# Designing a minibinder against a Schaalia chemotaxis protein

The site on this methyl-accepting chemotaxis protein from Schaalia is largely helical, a stretch of nonpolar side chains interrupted by loops and charged groups. The chemical problem is to cover that surface without crowding it or stranding polar atoms away from water.

The target, possibly one domain of the protein: MTDLIINGAALSRARNELSVSAEDLCALQVPDLGEMVLAAAPGSGMEVNYARVRDALMELTREAAARLVETADAIAAFESDMETTDAQIEGHGRGLLQSIGGER

The starting binder, 75 residues long: MSEKEREELIKKLQKTGREIEQTDDPMDAVLIFIEGFADEPGLSDVAELVKEILEKIIDKELLPSPVNGSVPRRR

In silico complex, binder last:
């Protein structure tokens, strides 16, 4: 993991870039390779094998998009925790002091 | 296309198709297609398109660094 300076603007930018990348992947048009191979050389008998390449490419695209969405969601959850922590940090001096006293 | 060229293309399609059939890894299936037809007239445009799609998938999956921007640098 690279050494990051964590701040809200950087996290929001990263989350947005991941979401945009996932959308771009979902919008990719994957050609019908089996049909293209059949048109180029009828009689090979391997059209199903090349349709499988299209399926493989679609699977890679789907998996990459899902991973990007999962990472963006994790960042959103962390951003929510940071926002809660920021509010708790301003009350944290009072709350920490209360916890120390209450734990007596 | 000459009949000889057609027969050679069919043989190449059969050979490469068997290689694709033998792999369970989607990445390997895509790479076998790209490498097999990069220089094949009539299919090199398709191989290049598939390569561009794969490169987009790889590029989009690289996490942008808030410090370094979004330049894809590694494989």
């Amino acid at each position: 993991m690279t050494d990051l300076i964590i701040n809200g603007a950087a996290l929001s930018r990263a989350r947005n870039e991941l979401s945009v990348s996932a959308e771009d992947l979902c919008a990719l048009q994957v050609p019908d390779l089996g049909e293209m191979v059949l048109a180029a050389a009828p009689g090979s008998g391997m059209e199903v094998n090349y349709a499988r390449v299209r399926d493989a490419l679609m699977e890679l695209t789907r998996e990459a998009a899902a991973r990007l969405v999962e990472t963006a969601d994790a960042i959103a959850a962390f951003e929510s925790d940071m926002e809660t922590t920021d509010a708790q940090i301003e009350g944290h001096g009072r709350g920490l002091l209360q916890s120390i006293g209450g734990e007596r | 296309m000459s009949e000889k060229e057609r027969e050679e293309l069919i043989k190449k399609l059969q050979k490469t198709g068997r290689e694709i059939e033998q792999t369970d890894d989607p990445m390997d299936a895509v790479l076998i297609f790209i490498e097999g037809f990069a220089d094949e007239p009539g299919l090199s445009d398709v191989a290049e398109l598939v390569k561009e799609i794969l490169e987009k998938i790889i590029d989009k999956e690289l996490l942008p660094s808030p410090v370094n921007g979004s330049v894809p640098r590694r494989r």

No affinity measurements stand behind this account; structures and outcomes alike are computed. Every mutation is in the binder, and each mutant is made from, and compared with, the working design, meaning the best so far.

## Helix 1 and the loop before helix 3

Problem: Rate histidine in place of Arg18 as positive, negative or null for affinity.

Solution: Null, most likely. Arg18, in helix 1, rests on the target's Met46, while histidine only grazes that residue and the target's Asn49. The arginine contact apparently contributes little, and the working design is unchanged.

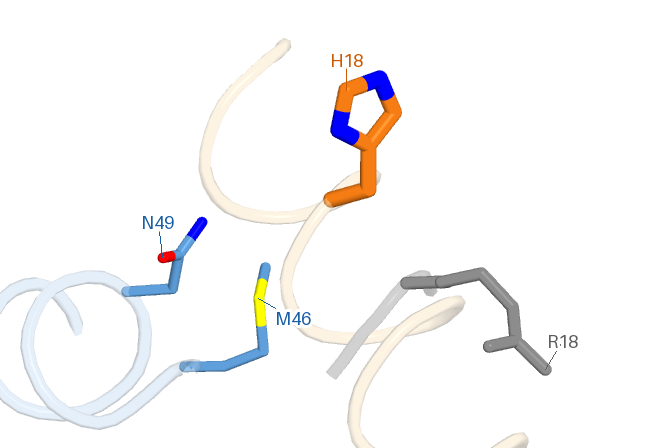
Histidine in place of Arg18 near the target's Met46 and Asn49, with the old side chain gray, the new one orange and target residues blue. Only one of the repeated predictions is pictured each time, with dashes for its possible hydrogen bonds; some don't hold up in repeat predictions, and the text doesn't count them.

Problem: Predict the consequence of phenylalanine in place of Leu43 for target engagement.

Solution: Probably stronger engagement. From its loop, leucine reaches the target's Ala40; phenylalanine covers Val37 as well. The binder's Val46 also gains the target's Pro31, though its Leu9 loses Ala41. The larger ring plausibly buries more of this nonpolar patch, and Phe43 joins the working design.

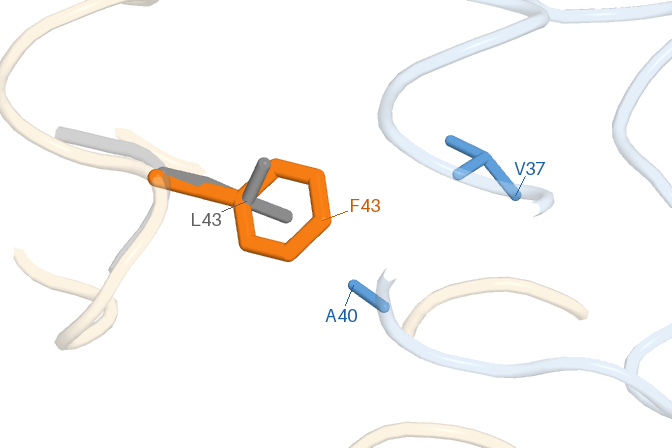
Phenylalanine in place of Leu43, with the target's Val37 and Ala40.

## Helices 2 and 3

Problem: With tryptophan in place of Leu49, would you call the result a stronger or weaker binder?

Solution: Stronger, by prediction. This helix 3 leucine lies against the target's Pro31. Tryptophan keeps that contact, extends to the target's Gln29 and hydrogen-bonds to its backbone. Nearby, the binder's Val50 and Ile53 gain the target's Leu57 and Val30, respectively. Indole offers both a flat face and an NH donor, which seem to suit this loop. Trp49 is carried forward.

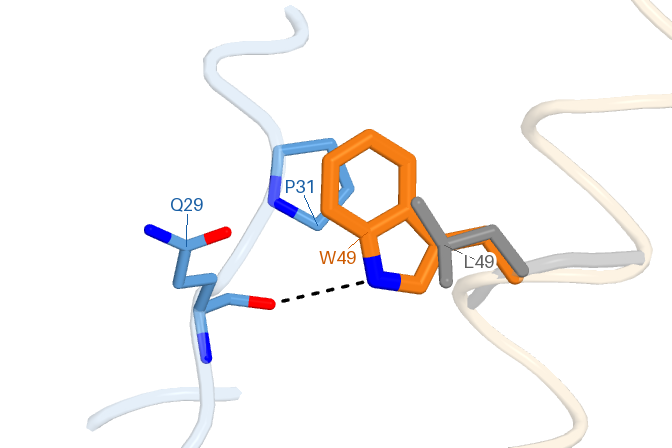
Tryptophan in place of Leu49, with the target's Gln29 and Pro31.

Problem: Characterise the effect of valine in place of Ile57 on binding.

Solution: Neutral: predicted binding is about the same. Both side chains, in helix 3, touch the target's Leu60 and Thr61. The binder's Leu54 takes over from Val50 against the target's Leu57, and its Lys60 loses a salt bridge to the target's Asp24. The extra carbon seems dispensable, but with no gain, Ile57 stays.

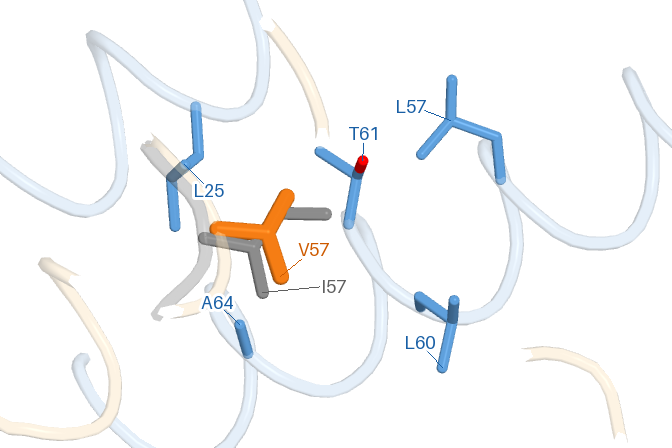
Valine in place of Ile57, with the target's Leu25, Leu57, Leu60, Thr61 and Ala64.

Problem: Is tyrosine in place of Val30 positive, negative or null for affinity?

Solution: Strongly negative, most likely. This helix 2 valine sits on the target's Ala56 and Leu57. Tyrosine adds the target's Val53 and Leu60, plus hydrogen bonds to the backbone of Ala56 and Leu57. However, the binder's Pro26 loses Ala56 and Leu60, and its Thr23 loses a backbone hydrogen bond to the target's Arg52. The ring may wedge its neighbours off the surface, so added contacts can mislead. Val30 stays.

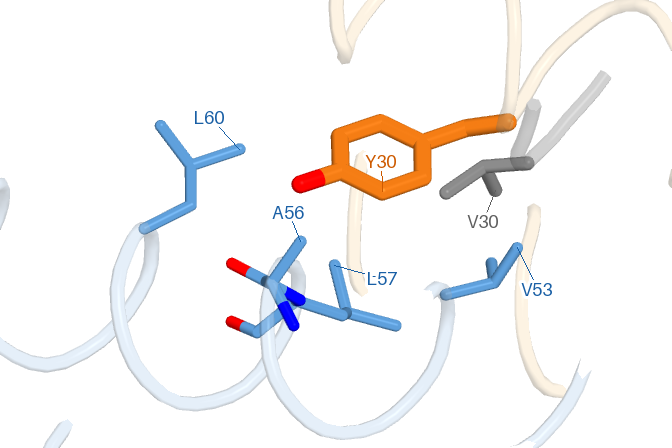
Tyrosine in place of Val30, with the target's Val53, Ala56, Leu57 and Leu60.

Problem: Predict how phenylalanine in place of Trp49 affects target engagement.

Solution: Probably weaker engagement. Phenylalanine keeps the target's Pro31 but gives up both packing and hydrogen bonding with Gln29, and the binder's Ile53 loses the target's Val30. Leucine and phenylalanine both lack indole's reach and donor, so either feature could explain the preference. Trp49 remains.

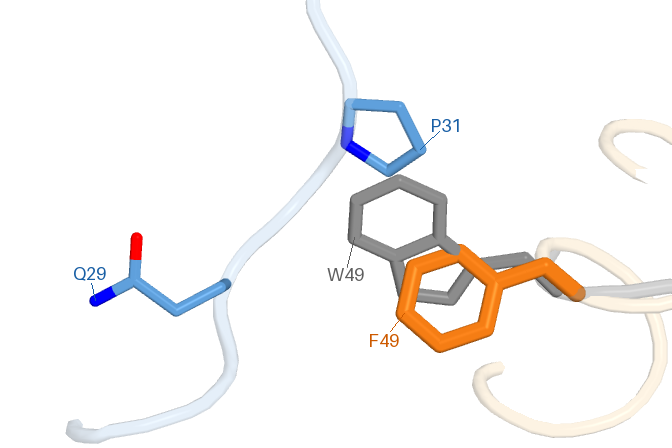
Phenylalanine in place of Trp49, with the target's Gln29 and Pro31.

Problem: With threonine in place of Val46, valine in place of Ile57, aspartate in place of Glu61 and alanine in place of Pro64, is the binder stronger or weaker?

Solution: Stronger, as modelled. All four lie in helix 3. Thr46 keeps the target's Pro31 and Met36, Val57 keeps Thr61 but loses Leu60, and Asp61 preserves the salt bridge to the target's Arg67. Where proline had no lasting contact, alanine meets the target's Arg67 and Leu68. The binder's Phe33 and Phe43 both gain the target's Met36, though Phe43 leaves Val37.

Removing proline may let the helix end settle against the target, but no mutant isolates that change, and Val57 alone was neutral. All four mutations enter the working design.

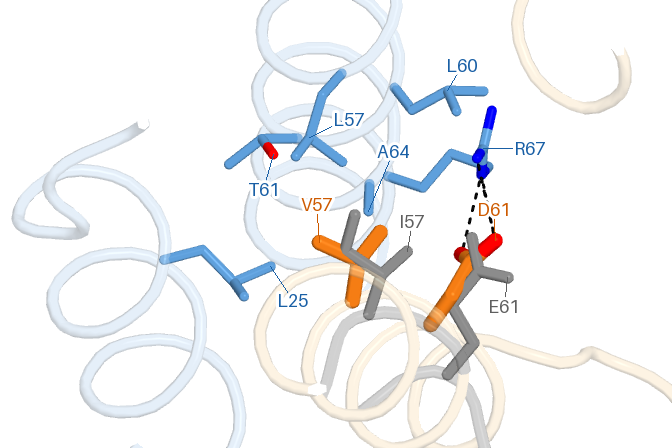
Valine in place of Ile57 and aspartate in place of Glu61, with the target's Leu25, Leu57, Leu60, Thr61, Ala64 and Arg67.

Problem: Characterise the effect of glutamine in place of Ile53.

Solution: Very unfavourable: predicted binding suffers badly. This helix 3 isoleucine lies against the target's Val30 and Leu57, whereas glutamine touches only Leu28. The binder's Trp49 picks up the target's Val30 but loses its hydrogen bond to Gln29, and its Phe33 and Thr46 also lose contacts. An amide probably fits poorly in this greasy spot, unsettling its neighbours. Ile53 stays.

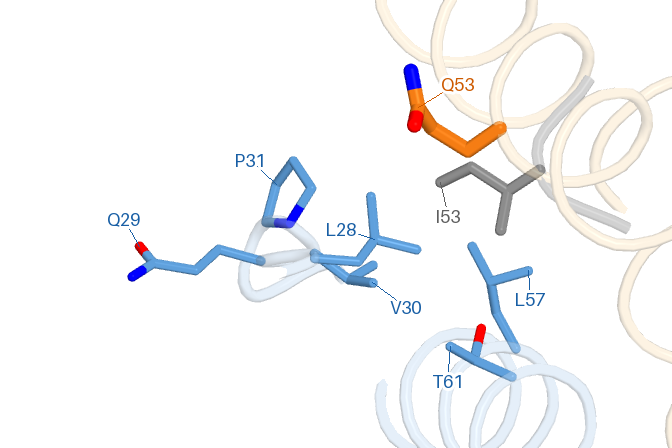
Glutamine in place of Ile53, with the target's Leu28, Gln29, Val30, Pro31, Leu57 and Thr61.

## The tail and the start of helix 2

Problem: Rate asparagine in place of Ser65 for its effect on affinity.

Solution: Null, most likely. Just beyond helix 3, neither small polar residue makes lasting contact with the target. Ser65 stays.

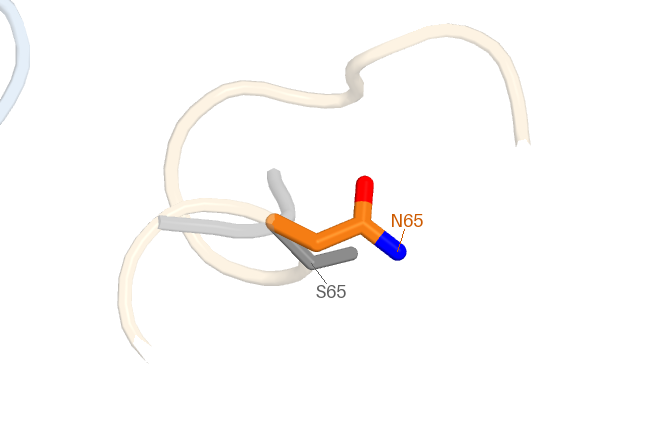
Asparagine in place of Ser65, with no target residue close enough to draw.

Problem: Predict the consequence of leucine in place of Pro72.

Solution: Probably no change in engagement. Neither residue settles on the target from this tail position, so leucine presumably has nothing to bury itself against. Pro72 stays.

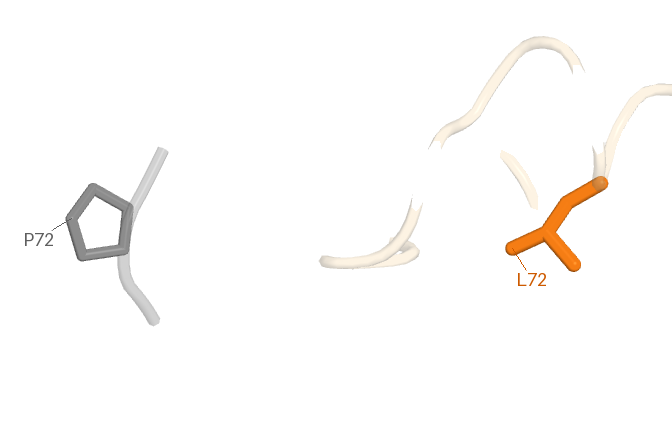
Leucine in place of Pro72, with the old binder laid onto the new pose and no target residue close enough to draw.

Problem: Would tyrosine in place of Met27 make a stronger or weaker binder?

Solution: Neither; it is predicted to be comparable. Both residues rest on the target's Leu60. This helix 2 position apparently has room for a ring but offers it no new partner. Met27 stays.

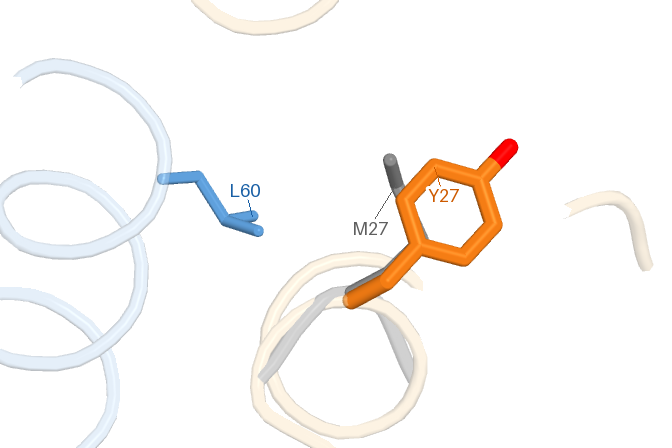
Tyrosine in place of Met27, with the target's Leu60.

## Across the helices and loops

Problem: Characterise the combined effect of glycine in place of Leu9, arginine in place of Gly17, glutamate in place of Lys56 and phenylalanine in place of Val57.

Solution: Very unfavourable: predicted binding falls sharply. The mutant cannot be placed reliably, so its contacts are unknown. In the working design, Leu9 and Lys56 only brush the target, Val57 touches the target's Thr61, and Gly17 makes backbone hydrogen bonds with the target's Asn49 and Tyr50. Arginine could obstruct that close approach, phenylalanine could crowd Thr61, and glycine could loosen helix 1. The causes cannot be separated, and none of the mutations is kept.

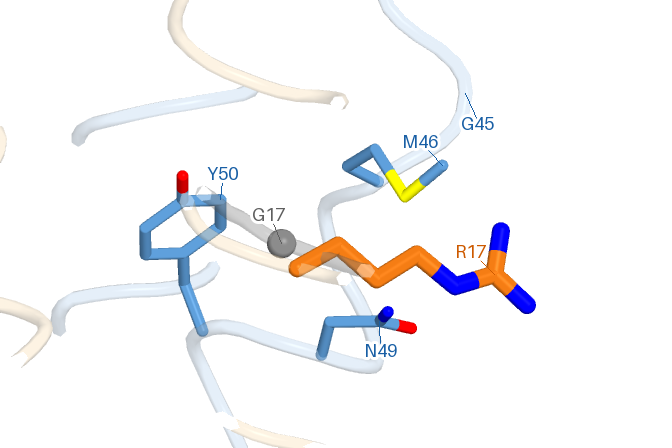
Arginine in place of Gly17, with the mutant laid onto the earlier pose beside the target's Gly45, Met46, Asn49 and Tyr50.

Problem: Rate glutamine in place of Thr23 as positive, negative or null.

Solution: Null for affinity, most likely. In the working design this loop threonine only skims the target's Arg52, and glutamine finds no lasting partner, so little seems at stake. Thr23 stays.

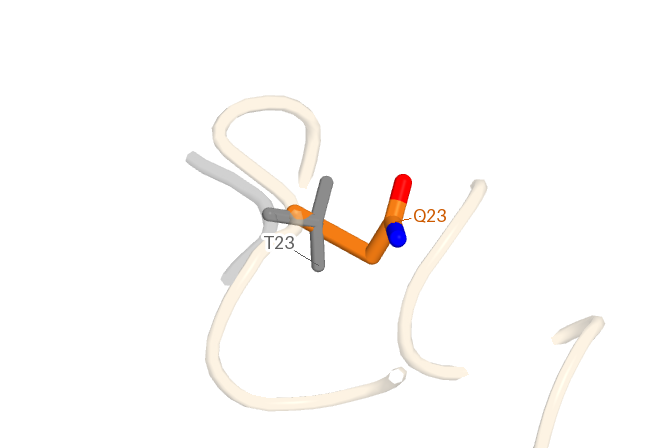
Glutamine in place of Thr23, with no target residue close enough to draw.

Problem: Predict what proline in place of Val71 does to target engagement.

Solution: Probably no change. Proline restricts the backbone, but this tail position has no persistent target contact with either residue. Val71 stays.

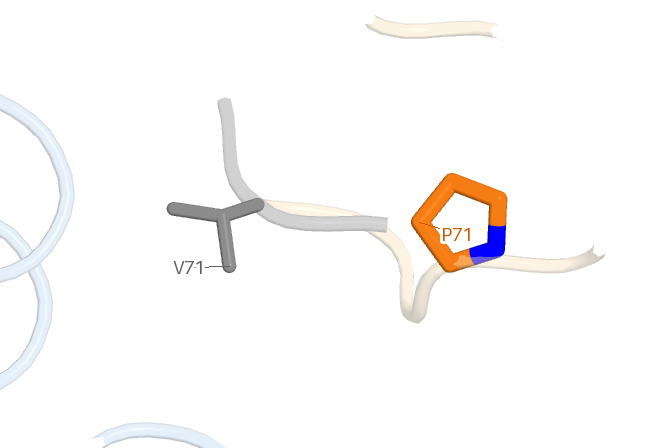
Proline in place of Val71, with the old binder laid onto the new pose and no target residue close enough to draw.

Problem: With glutamate in place of Gln14, alanine in place of Val30, isoleucine in place of Val57 and lysine in place of Ala64, is the binder stronger or weaker?

Solution: Much weaker, by prediction. Glu14 still touches the target's Met46 but loses the hydrogen bond to the Ser44 backbone, perhaps because it lacks glutamine's amide donor. Ala30 gives up valine's packing and only grazes the target's Val53 and Leu57. Lys64 loses the target's Leu68 and brings positive charge close to Arg67. Ile57 regains the target's Leu60 and seems the least likely culprit, since isoleucine and valine were comparable earlier. Any of the others could contribute, and all four are dropped.

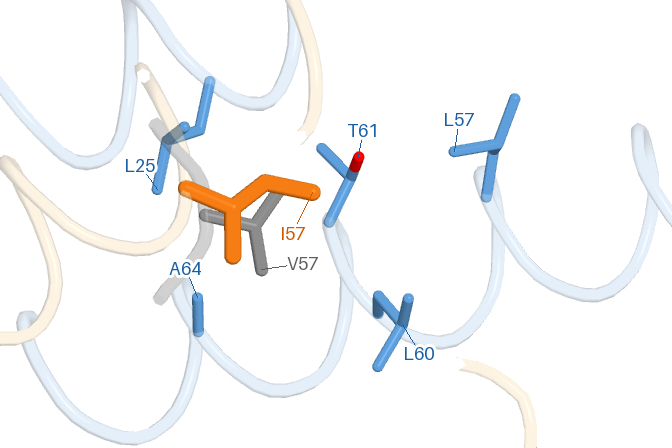
Isoleucine in place of Val57, with the target's Leu25, Leu57, Leu60, Thr61 and Ala64.

Problem: Characterise the effect of tryptophan in place of Val71.

Solution: Neutral: predicted binding is essentially unaltered. Like valine and proline, tryptophan finds no lasting hold on the target here. A large ring presumably needs a surface within reach to be useful. Val71 stays.

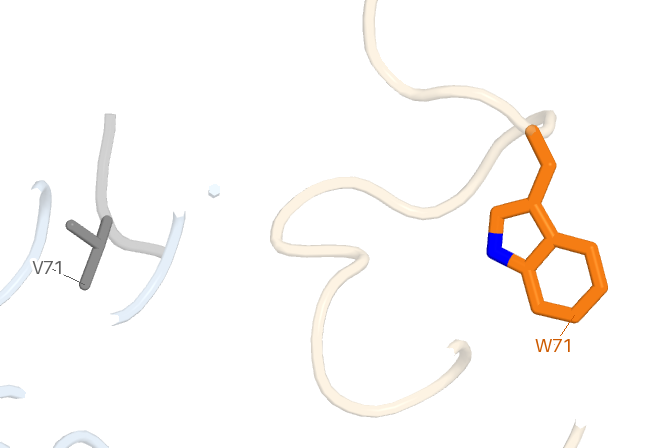
Tryptophan in place of Val71, with the old binder laid onto the new pose and no target residue close enough to draw.

Problem: Rate the combination of aspartate in place of Ile20, tryptophan in place of Glu21, tryptophan in place of Phe33 and phenylalanine in place of Thr46.

Solution: Strongly negative for affinity, most likely. No dependable bound structure emerges. In the working design, Ile20 covers the target's Tyr50 and Val53, Glu21 is peripheral, and Phe33 and Thr46 both meet the target's Met36. Aspartate could put charge on a nonpolar patch, and larger rings at 33 and 46 could compete for space. No single mutation can be blamed, and none is kept.

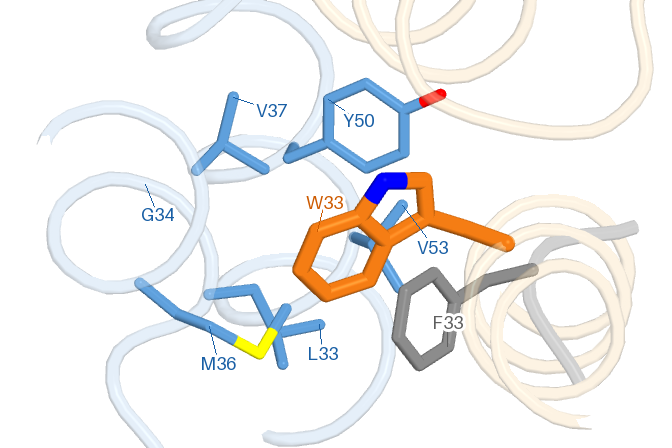
Tryptophan in place of Phe33, with the mutant laid onto the earlier pose beside the target's Leu33, Gly34, Met36, Val37, Tyr50 and Val53.

Problem: Predict the consequence of serine in place of Phe33 for target engagement.

Solution: Probably weaker engagement. From helix 2, phenylalanine spans the target's Leu33, Met36, Tyr50 and Val53; serine retains only Val53. Helix 1 gains some contacts, but the binder's Phe43 loses the target's Met36, and its Thr46 and Val50 lose Pro31. Serine probably leaves a hollow that those gains cannot offset. Phe33 stays.

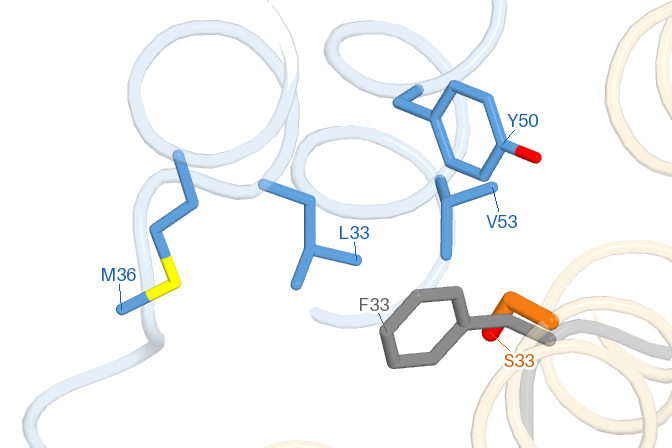
Serine in place of Phe33, with the target's Leu33, Met36, Tyr50 and Val53.

## What this target wants

The best design carries Phe43, Thr46, Trp49, Val57, Asp61 and Ala64 in place of the starting residues. It has a confidently modelled interface and is predicted to bind far better than the start.

Its sequence: MSEKEREELIKKLQKTGREIEQTDDPMDAVLIFIEGFADEPGFSDTAEWVKEILEKVIDKDLLASPVNGSVPRRR

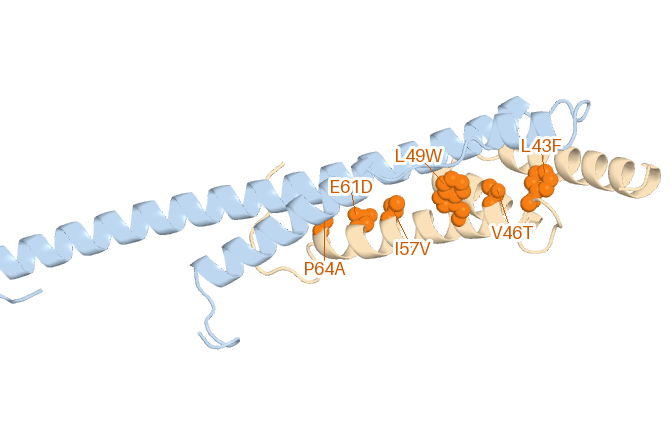
The whole final complex, with the target pale blue, the binder pale orange and side chains that differ from the start as orange spheres.

The predictions favour a nonpolar core of well-matched sizes. The binder needs a compact side chain such as valine at 30, a branched hydrophobe at 53, and phenylalanine at 33 and 43 around the target's Met36. At 49 they favour tryptophan, lying on the target's Pro31 and hydrogen-bonding to the Gln29 backbone. Valine or isoleucine serves at 57.

With less certainty, because the mutations came in groups, they favour keeping the binder's Gln14, Gly17 and Ile20 along the target's Ser44 to Val53 stretch, with an acid at 61 and alanine at 64 facing the target's Arg67.

They argue against a bulky ring at 30, polar replacements at 33 or 53 and, tentatively, positive charge at 64. The mutations tried at binder positions 18, 23 and 27 and in the tail make little predicted difference.